The target is a cation transporter from Gammaproteobacteria, possibly a single domain of it.

Target sequence: MNKEPSSPCACSGGNGQQTACASEQASTETTVFHVSNMDCRNEEALVRRTLEGMPGVERLLFDLPQRLLTISHREVSADALEQALNSVGMKAQAFRD

Starting antibody Fv, numbered sequentially along each chain: VH: QVQLVQSGAEVKKPGASVKLSCKASGYDFAWYYINWVRQAPGQGLEWIGRIIPLYGTASYAQKFQGRATLTADESTSTAYMELSSLRSEDTAVYFCARESYIYDALTLEYWGQGTLVTVSS VL: DIQMTQSPSSLSASVGDRVTITCRASQSISSNLNWYQQKPGKAPKLLIYAASSLQSGVPSRFSGSGSGTDFTLTISSLQPEDFATYYCQQDYSDPFTFGQGTKVEIK

This is the structural model for those sequences.
């Protein structure tokens, strides 16, 4: 069970959702993002709220020390996820490999 | 249900190493941090570090950097903590705990039963 | 590292008493503070998360408050089963850190 964060920190934040175009991708993909300005728990909370509202986002995993975000997703592209993150002020870059 | 089952008690001499295991079940092992926390007799809780099996990477409290090594084996859903150059001050109960996210909190919601490590000559 | 300091280190109280335990962080941690209860020989049990949210299955006599650096755990009417040691823990940044604990003894 997840509950909305109770307080923000001094880190940046904003709300924006961008539903990726429904895609022909039927299988789950995993994409790693480097999010250079994700450096506190309030930014993690903002990212969670932003992405958990997007259809096709299945799981999120955060590593704040390395500023990494891993997303398990289906029927939403890594580019759409990157744009959603950028729209809320996160400097996200998909780790293409 | 989420369950963490830890390996049995260990008795070690100073200078040895110990490797403890924490077998996880009831959830997707790769996607959740496992934290390691110890408690010396009559003392408080001391955070050692945490590992995320998906990356295989860990972070440590400064006190344990260089002595503790956290690893995870996804094929067996088992996390490990190795502590080297043991001293009598390392005598403690060692817990593993699975981290949960709720309302912008990273909670230690599920705990193993603890493993007693005794370091004596 | 963020230091967490609990007060008092121990206390004795009677059944029915209101008990207050404080936790101070060495820097602001927003509301990223959790409270645990530990009974002898057992693993800790989560009571409160995000400073003030009550974990499922925890009696409503437990409550938490605070933000920034100063936090409080309150037991509104102490019961015999509340004999335990209580720990605060910040999850604001690695390394996570615990307070030193507060032992609550029932008179």
């Amino acid at each position: 069970m997840n509950k909305e964060p109770s307080s923000p920190c001094a880190c940046s934040g904003g709300n924006g959702q961008q539903t990726a175009c429904a895609s022909e991708q039927a299988s789950t993909e995993t994409t790693v993002f480097h999010v250079s300005n994700m450096d506190c728990r309030n930014e993690e909370a903002l990212v969670r709220r932003t992405l958990e509202g997007m259809p096709g986002v299945e799981r999120l995993l955060f590593d704040l020390p390395q500023r990494l975000l891993t997303i398990s997703h289906r029927e939403v592209s890594a580019d759409a996820l990157e744009q959603a993150l950028n729209s809320v002020g996160m400097k996200a870059q998909a780790f293409r490999d | 249900q989420v369950q963490l089952v830890q390996s049995g008690a260990e008795v070690k001499k100073p200078g040895a190493s110990v490797k403890l295991s924490c077998k996880a079940s009831g959830y997707d092992f790769a996607w959740y941090y496992i934290n390691w926390v110890r408690q010396a007799p009559g003392q408080g809780l001391e955070w050692i570090g945490r590992i995320i099996p998906l990356y295989g990477t860990a972070s440590y409290a400064q006190k344990f950097q260089g002595r503790a090594t956290l690893t995870a084996d996804e094929s067996t859903s088992t996390a490990y903590m190795e502590l080297s150059s043991l001293r009598s001050e390392d005598t403690a109960v060692y817990f593993c705990a699975r981290e949960s996210y709720i309302y912008d909190a990273l909670t230690l919601e599920y705990w193993g039963q603890g493993t007693l490590v005794t370091v004596s000559s | 590292d963020i230091q967490m300091t609990q007060s008092p280190s121990s206390l004795s109280a009677s059944v029915g008493d209101r008990v207050t335990i404080t936790c101070r962080a060495s820097q602001s941690i927003s509301s990223n503070l959790n409270w645990y209860q530990q009974k002898p020989g057992k693993a800790p049990k989560l009571l409160i998360y995000a400073a003030s949210s009550l974990q499922s299955g925890v009696p409503s006599r437990f409550s938490g408050s605070g933000s920034g650096t100063d936090f409080t755990l309150t037991i509104s009417s102490l019961q015999p089963e509340d004999f335990a040691t209580y720990y605060c823990q910040q999850d604001y940044s690695d390394p996570f850190t615990f307070g030193q604990g507060t032992k609550v003894e029932i008179k």

All structures here are modelled, so every effect on binding is a prediction rather than a measurement.

Q: Is predicted binding preserved, improved or reduced following D to F at heavy position 104?

A: Reduced. Heavy D104 makes a backbone hydrogen bond with target R41 and rests against target A45. The mutant has no reliable pose, perhaps because the ring fits poorly there. The starting design remains the reference, the best so far.

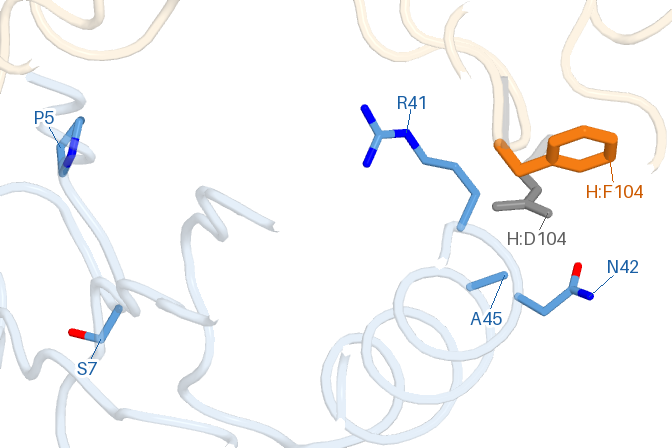
D to F at heavy 104 near target R41, N42 and A45, with the old side chain gray, the new orange and the target blue. Dashes in these pictures mark polar contacts in a single prediction; the text goes by what most predictions agree on, which may be fewer bonds.

Q: How would you characterise the modelled impact of Y to L at heavy position 55 on the bound state?

A: It is stabilised. The tyrosine lies against target L61 and L68 and hydrogen-bonds to T70, whereas leucine only grazes that area. The pose shifts, heavy W31 leaves target T70, and heavy T57 gains a hydrogen bond to target D63. The smaller residue may allow better seating. This mutant becomes the reference.

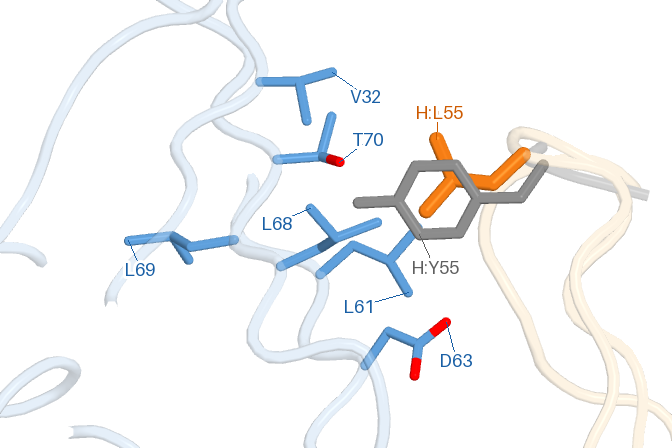
Y to L at heavy 55, with target L61, D63, L68 and T70.

Q: Do W to L at heavy 31, I to L at heavy 52 and D to T at light 91 together help or hurt predicted binding?

A: They hurt badly, leaving no dependable pose. The original heavy residues both touch target L61, and light D91 forms a salt bridge with target R41. No single replacement can be blamed.

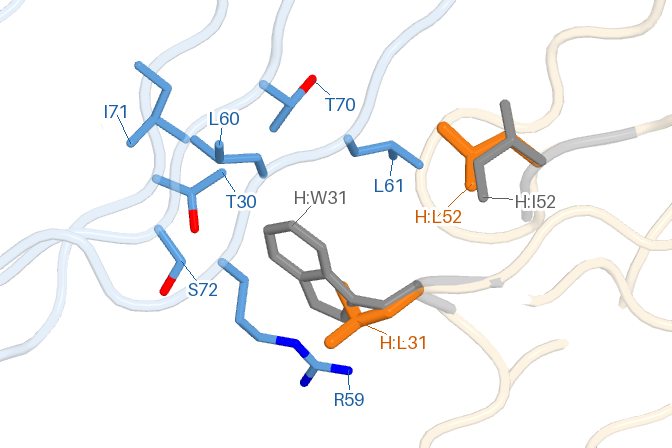
W to L at heavy 31 and I to L at heavy 52, overlaid on the reference pose by target R59, L61 and S72.

Q: Would D to S at light 91 be a predicted gain or loss?

A: A loss. Serine keeps the backbone hydrogen bond with target R41 but cannot form the salt bridge. Heavy D104 also loses its bond to R41, and positively charged heavy R50 ends up near that arginine. R41 appears to need an acidic partner.

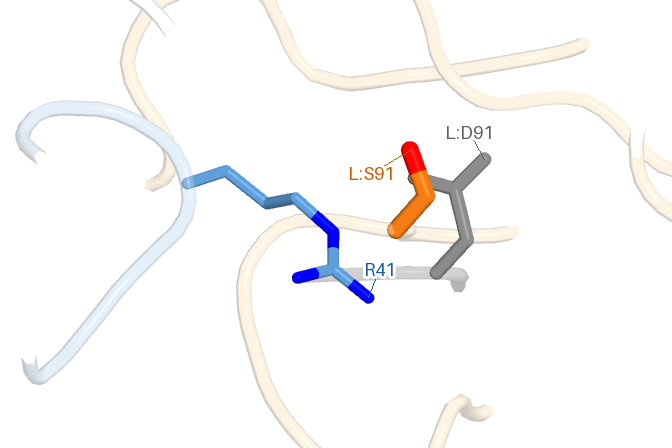
D to S at light 91, with target R41.

Q: Is the combination of Y to V at heavy 101, S to Y at light 30 and N to Y at light 32 positive, negative or null for predicted affinity?

A: Strongly positive, most likely. Light Y32 keeps the asparagine's contact with target R41 and adds hydrogen bonds to the R41 backbone and to N42, which light Y30 now brushes. Heavy V101 gives up a hydrogen bond and most contact with target R48, while heavy W31 gains target T30 and T70. The new bonds plausibly help, though none of the replacements is isolated. All three enter the reference.

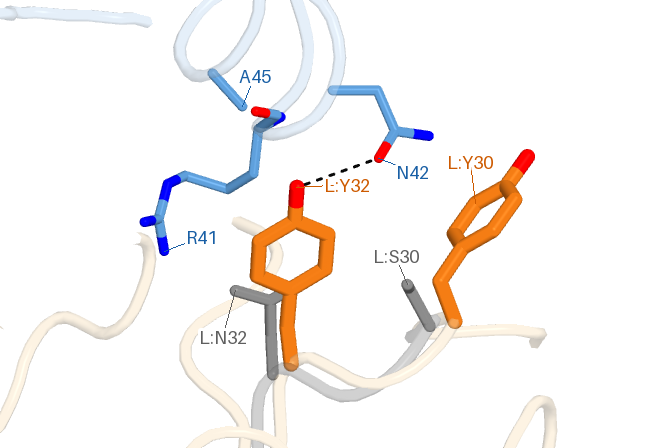
N to Y at light 32 and S to Y at light 30, with target R41, N42 and A45.

Q: Suppose someone swaps in I to R at heavy 52 and Y to F at light 32. Is that a predicted upgrade?

A: No, a steep downgrade, with no trustworthy pose. Arginine puts a charge where isoleucine meets the hydrophobic target L61, and phenylalanine lacks the hydroxyl for bonding around target R41 and N42. Either could contribute.

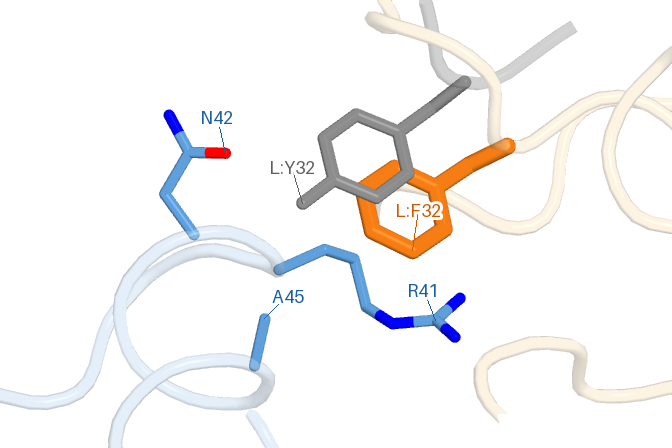
Y to F at light 32, with target R41, N42 and A45.

Q: Does T to D at heavy 57 preserve, improve or reduce modelled binding?

A: It reduces it. A hydrogen bond to target D63 gives way to two neighbouring negative charges, which probably repel.

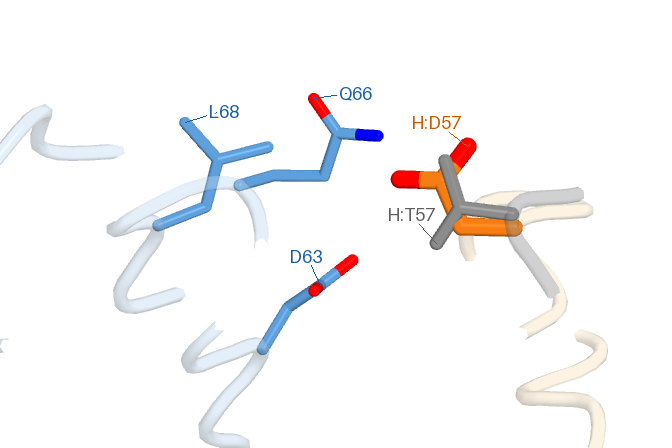
T to D at heavy 57, with target D63, Q66 and L68.

Q: What is Y to I at heavy 103 expected to do to the bound state?

A: Destabilise it. Isoleucine presses on target R48, which tyrosine only skims. Despite new contacts elsewhere, heavy W31 loses target T30 and T70, and heavy Y33 loses target L61. Closer contact with R48 may come at the expense of the strands.

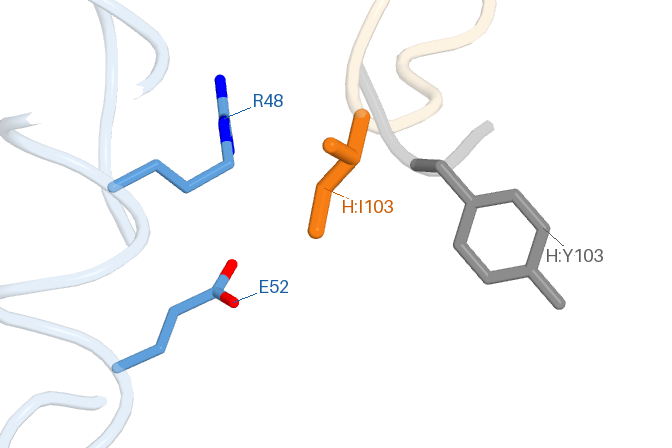
Y to I at heavy 103, with target R48 and E52.

Q: Say whether Y to N at heavy 33, Y to L at light 32 and Y to K at light 92 jointly hurt or help predicted binding.

A: They hurt severely, and no convincing pose emerges. The heavy tyrosine engages target L61 and F62, and both light tyrosines lie against target R41. Lysine might also repel that arginine, but the effects cannot be separated.

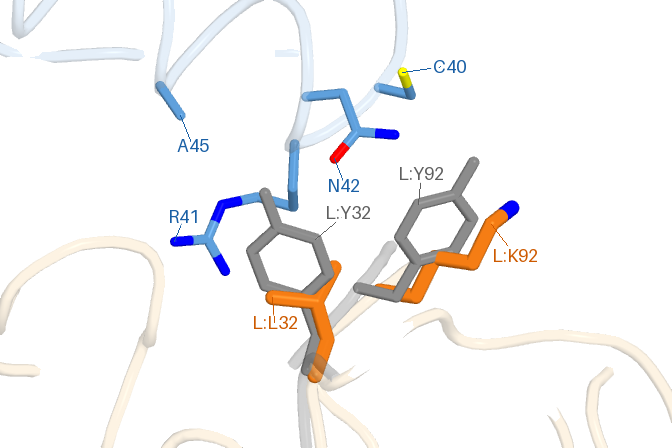
Y to L at light 32 and Y to K at light 92, overlaid on the reference pose by target C40, R41 and N42.

Q: Would A to G at heavy 105, T to V at heavy 107 and Y to D at light 30 add up to a computed gain or loss?

A: A loss. Light D30 gains a hydrogen bond to target N42, while the two heavy positions still make little or no contact. Light Y92 slips off target R41 and heavy W31 off target T30, which may outweigh the new bond.

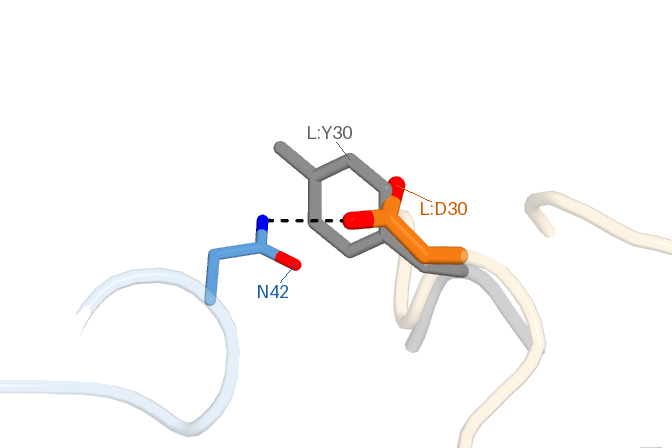
Y to D at light 30, with target N42.

Q: Rate Y to L at light 92 as positive, negative or null for predicted affinity.

A: Negative, most likely. Leucine still touches target C40 but trades packing against R41 for a bond between the backbones. Heavy W31 loses target T30 and heavy Y33 loses target L61, so the cost may lie across the interface.

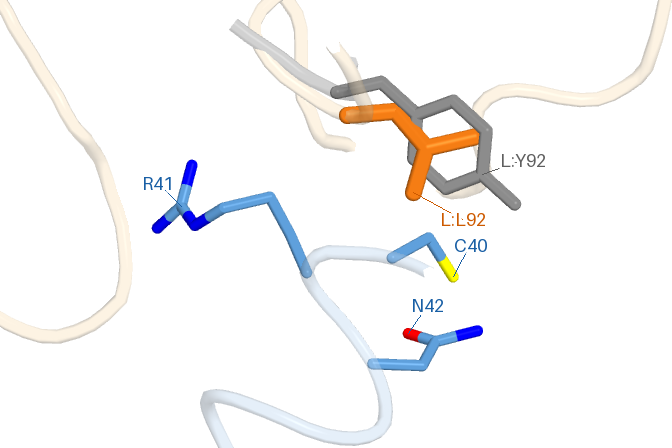
Y to L at light 92, with target C40, R41 and N42.

Q: Would swapping in Y to F at heavy 33 and Y to T at light 30 upgrade modelled binding?

A: No, a downgrade. Phenylalanine contacts target L61 and D63 but lacks tyrosine's hydrogen bond to the F62 backbone. Light 30 still just brushes target N42, while light Y32 loses its bond to that residue. Either missing bond could matter.

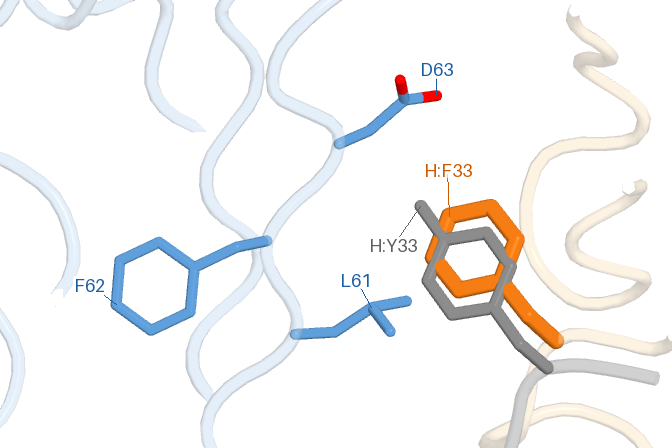
Y to F at heavy 33, with target L61, F62 and D63.

Q: Is predicted binding preserved, improved or reduced after V to S at heavy 101?

A: Reduced. Serine hydrogen-bonds to target R48, which valine only grazes, but heavy D104 loses its backbone bond with target R41. Bonding to R48 seems a poor exchange.

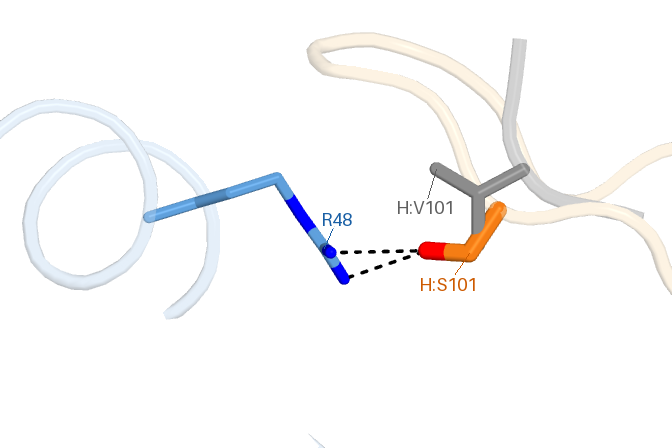
V to S at heavy 101, with target R48.

Q: How does Y to M at heavy 33 affect the modelled bound state?

A: It is greatly destabilised. Methionine keeps contact with target L61 but loses the hydrogen bond to the F62 backbone, and light D94 leaves target P65. This lone replacement suggests that hydrophobic contact is not enough here.

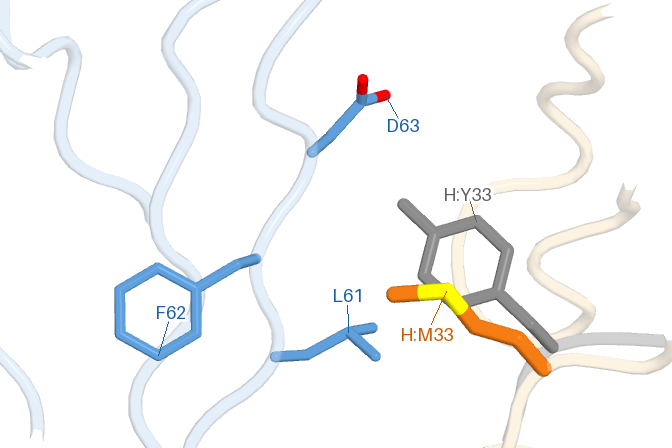
Y to M at heavy 33, with target L61, F62 and D63.

Q: Are Y to G at heavy 103 and P to A at light 95 expected to hurt or help binding?

A: They help. Heavy 103 hardly reaches target R48 before or after, and light 95 makes no lasting contact. Heavy L55 now settles against target D63. The contacts explain little, though both replacements could loosen their loops. This mutant is the new reference.

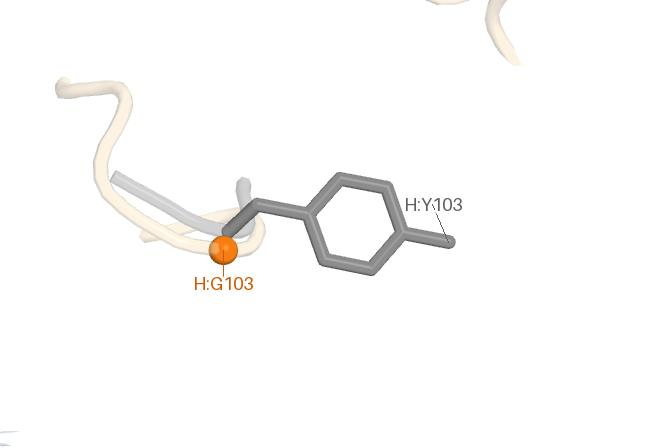
Y to G at heavy 103, with no target residue close enough to draw.

Q: Would Y to N at heavy 32 with Y to F at light 32 be a predicted gain or loss?

A: A loss. Heavy 32 has no steady target contact either way. Light F32 lies against target R41 and N42 but loses the hydrogen bonds to both, and heavy Y33 leaves target L61. The missing hydroxyl is a plausible cause, though it is not tested alone.

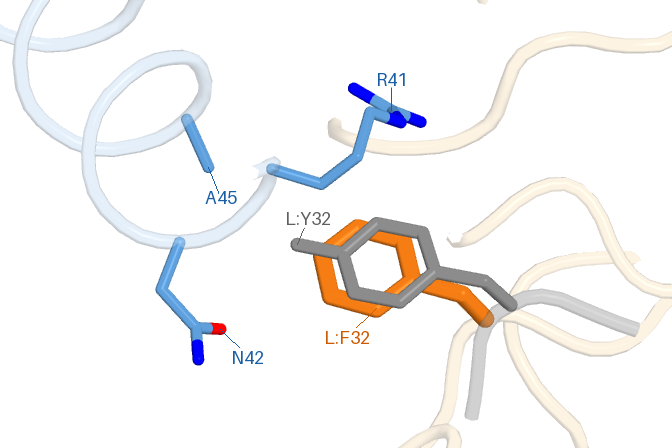
Y to F at light 32, with target R41, N42 and A45.

Q: How do W to F at heavy 31, L to K at heavy 55 and D to A at light 94 rate for predicted affinity?

A: Strongly negative, most likely, with no credible pose. The tryptophan spans target T30, R59, L61, T70 and S72, a patch a smaller ring may not cover. The leucine touches target D63 and the aspartate target P65, so the blame is uncertain.

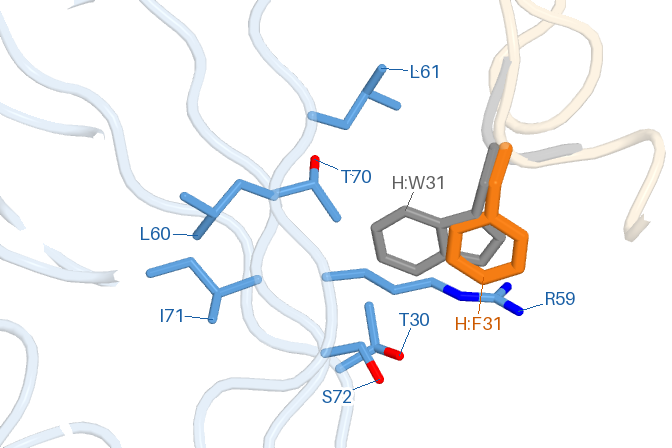
W to F at heavy 31, overlaid on the reference pose by target T30, R59, L61, T70 and S72.

Q: Suppose someone swaps in Y to H at light 92. Does the model show an upgrade?

A: No, more of a wash. Histidine has only slight contact with target R41, so tyrosine's close packing there seems dispensable. The reference stands.

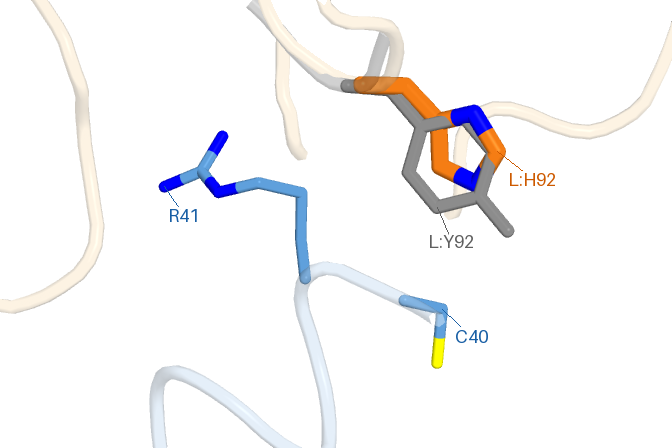
Y to H at light 92, with target C40 and R41.

The best design overall carries heavy L55, V101 and G103 and light Y30, Y32 and A95. It is predicted to bind far better than the start, with a confidently modelled interface.

Final sequence: VH: QVQLVQSGAEVKKPGASVKLSCKASGYDFAWYYINWVRQAPGQGLEWIGRIIPLLGTASYAQKFQGRATLTADESTSTAYMELSSLRSEDTAVYFCARESVIGDALTLEYWGQGTLVTVSS VL: DIQMTQSPSSLSASVGDRVTITCRASQSIYSYLNWYQQKPGKAPKLLIYAASSLQSGVPSRFSGSGSGTDFTLTISSLQPEDFATYYCQQDYSDAFTFGQGTKVEIK

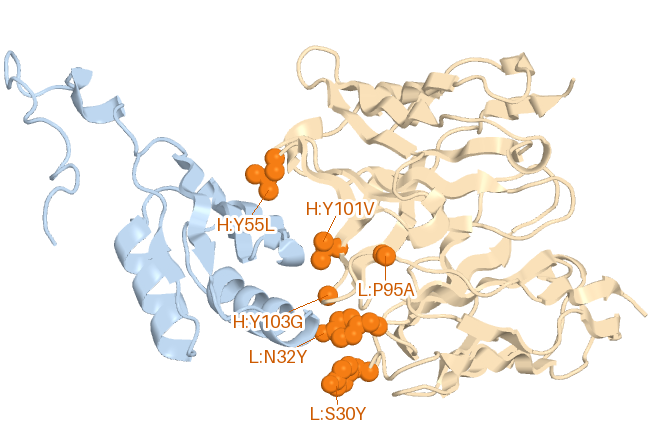
The final complex, with the target pale blue, the binder pale orange and the changed side chains as orange spheres.

The predictions favor a binder that holds two patches. At target R41 and N42, they favor an acid at light 91, a hydrogen-bonding tyrosine at light 32 and aspartate at heavy 104. On the strands around target L61, they favor tyrosine at heavy 33 to bond with the F62 backbone, leucine over tyrosine at heavy 55, and a neutral hydrogen-bonding residue at heavy 57 facing target D63. The best design also keeps heavy W31 and I52 against L61, and heavy D28 paired with target R59, though none is tested alone.

The models argue against placing an acid beside target D63, removing the countercharge to R41, putting phenylalanine at heavy 104, or gaining contact with target R48 at the cost of either main patch.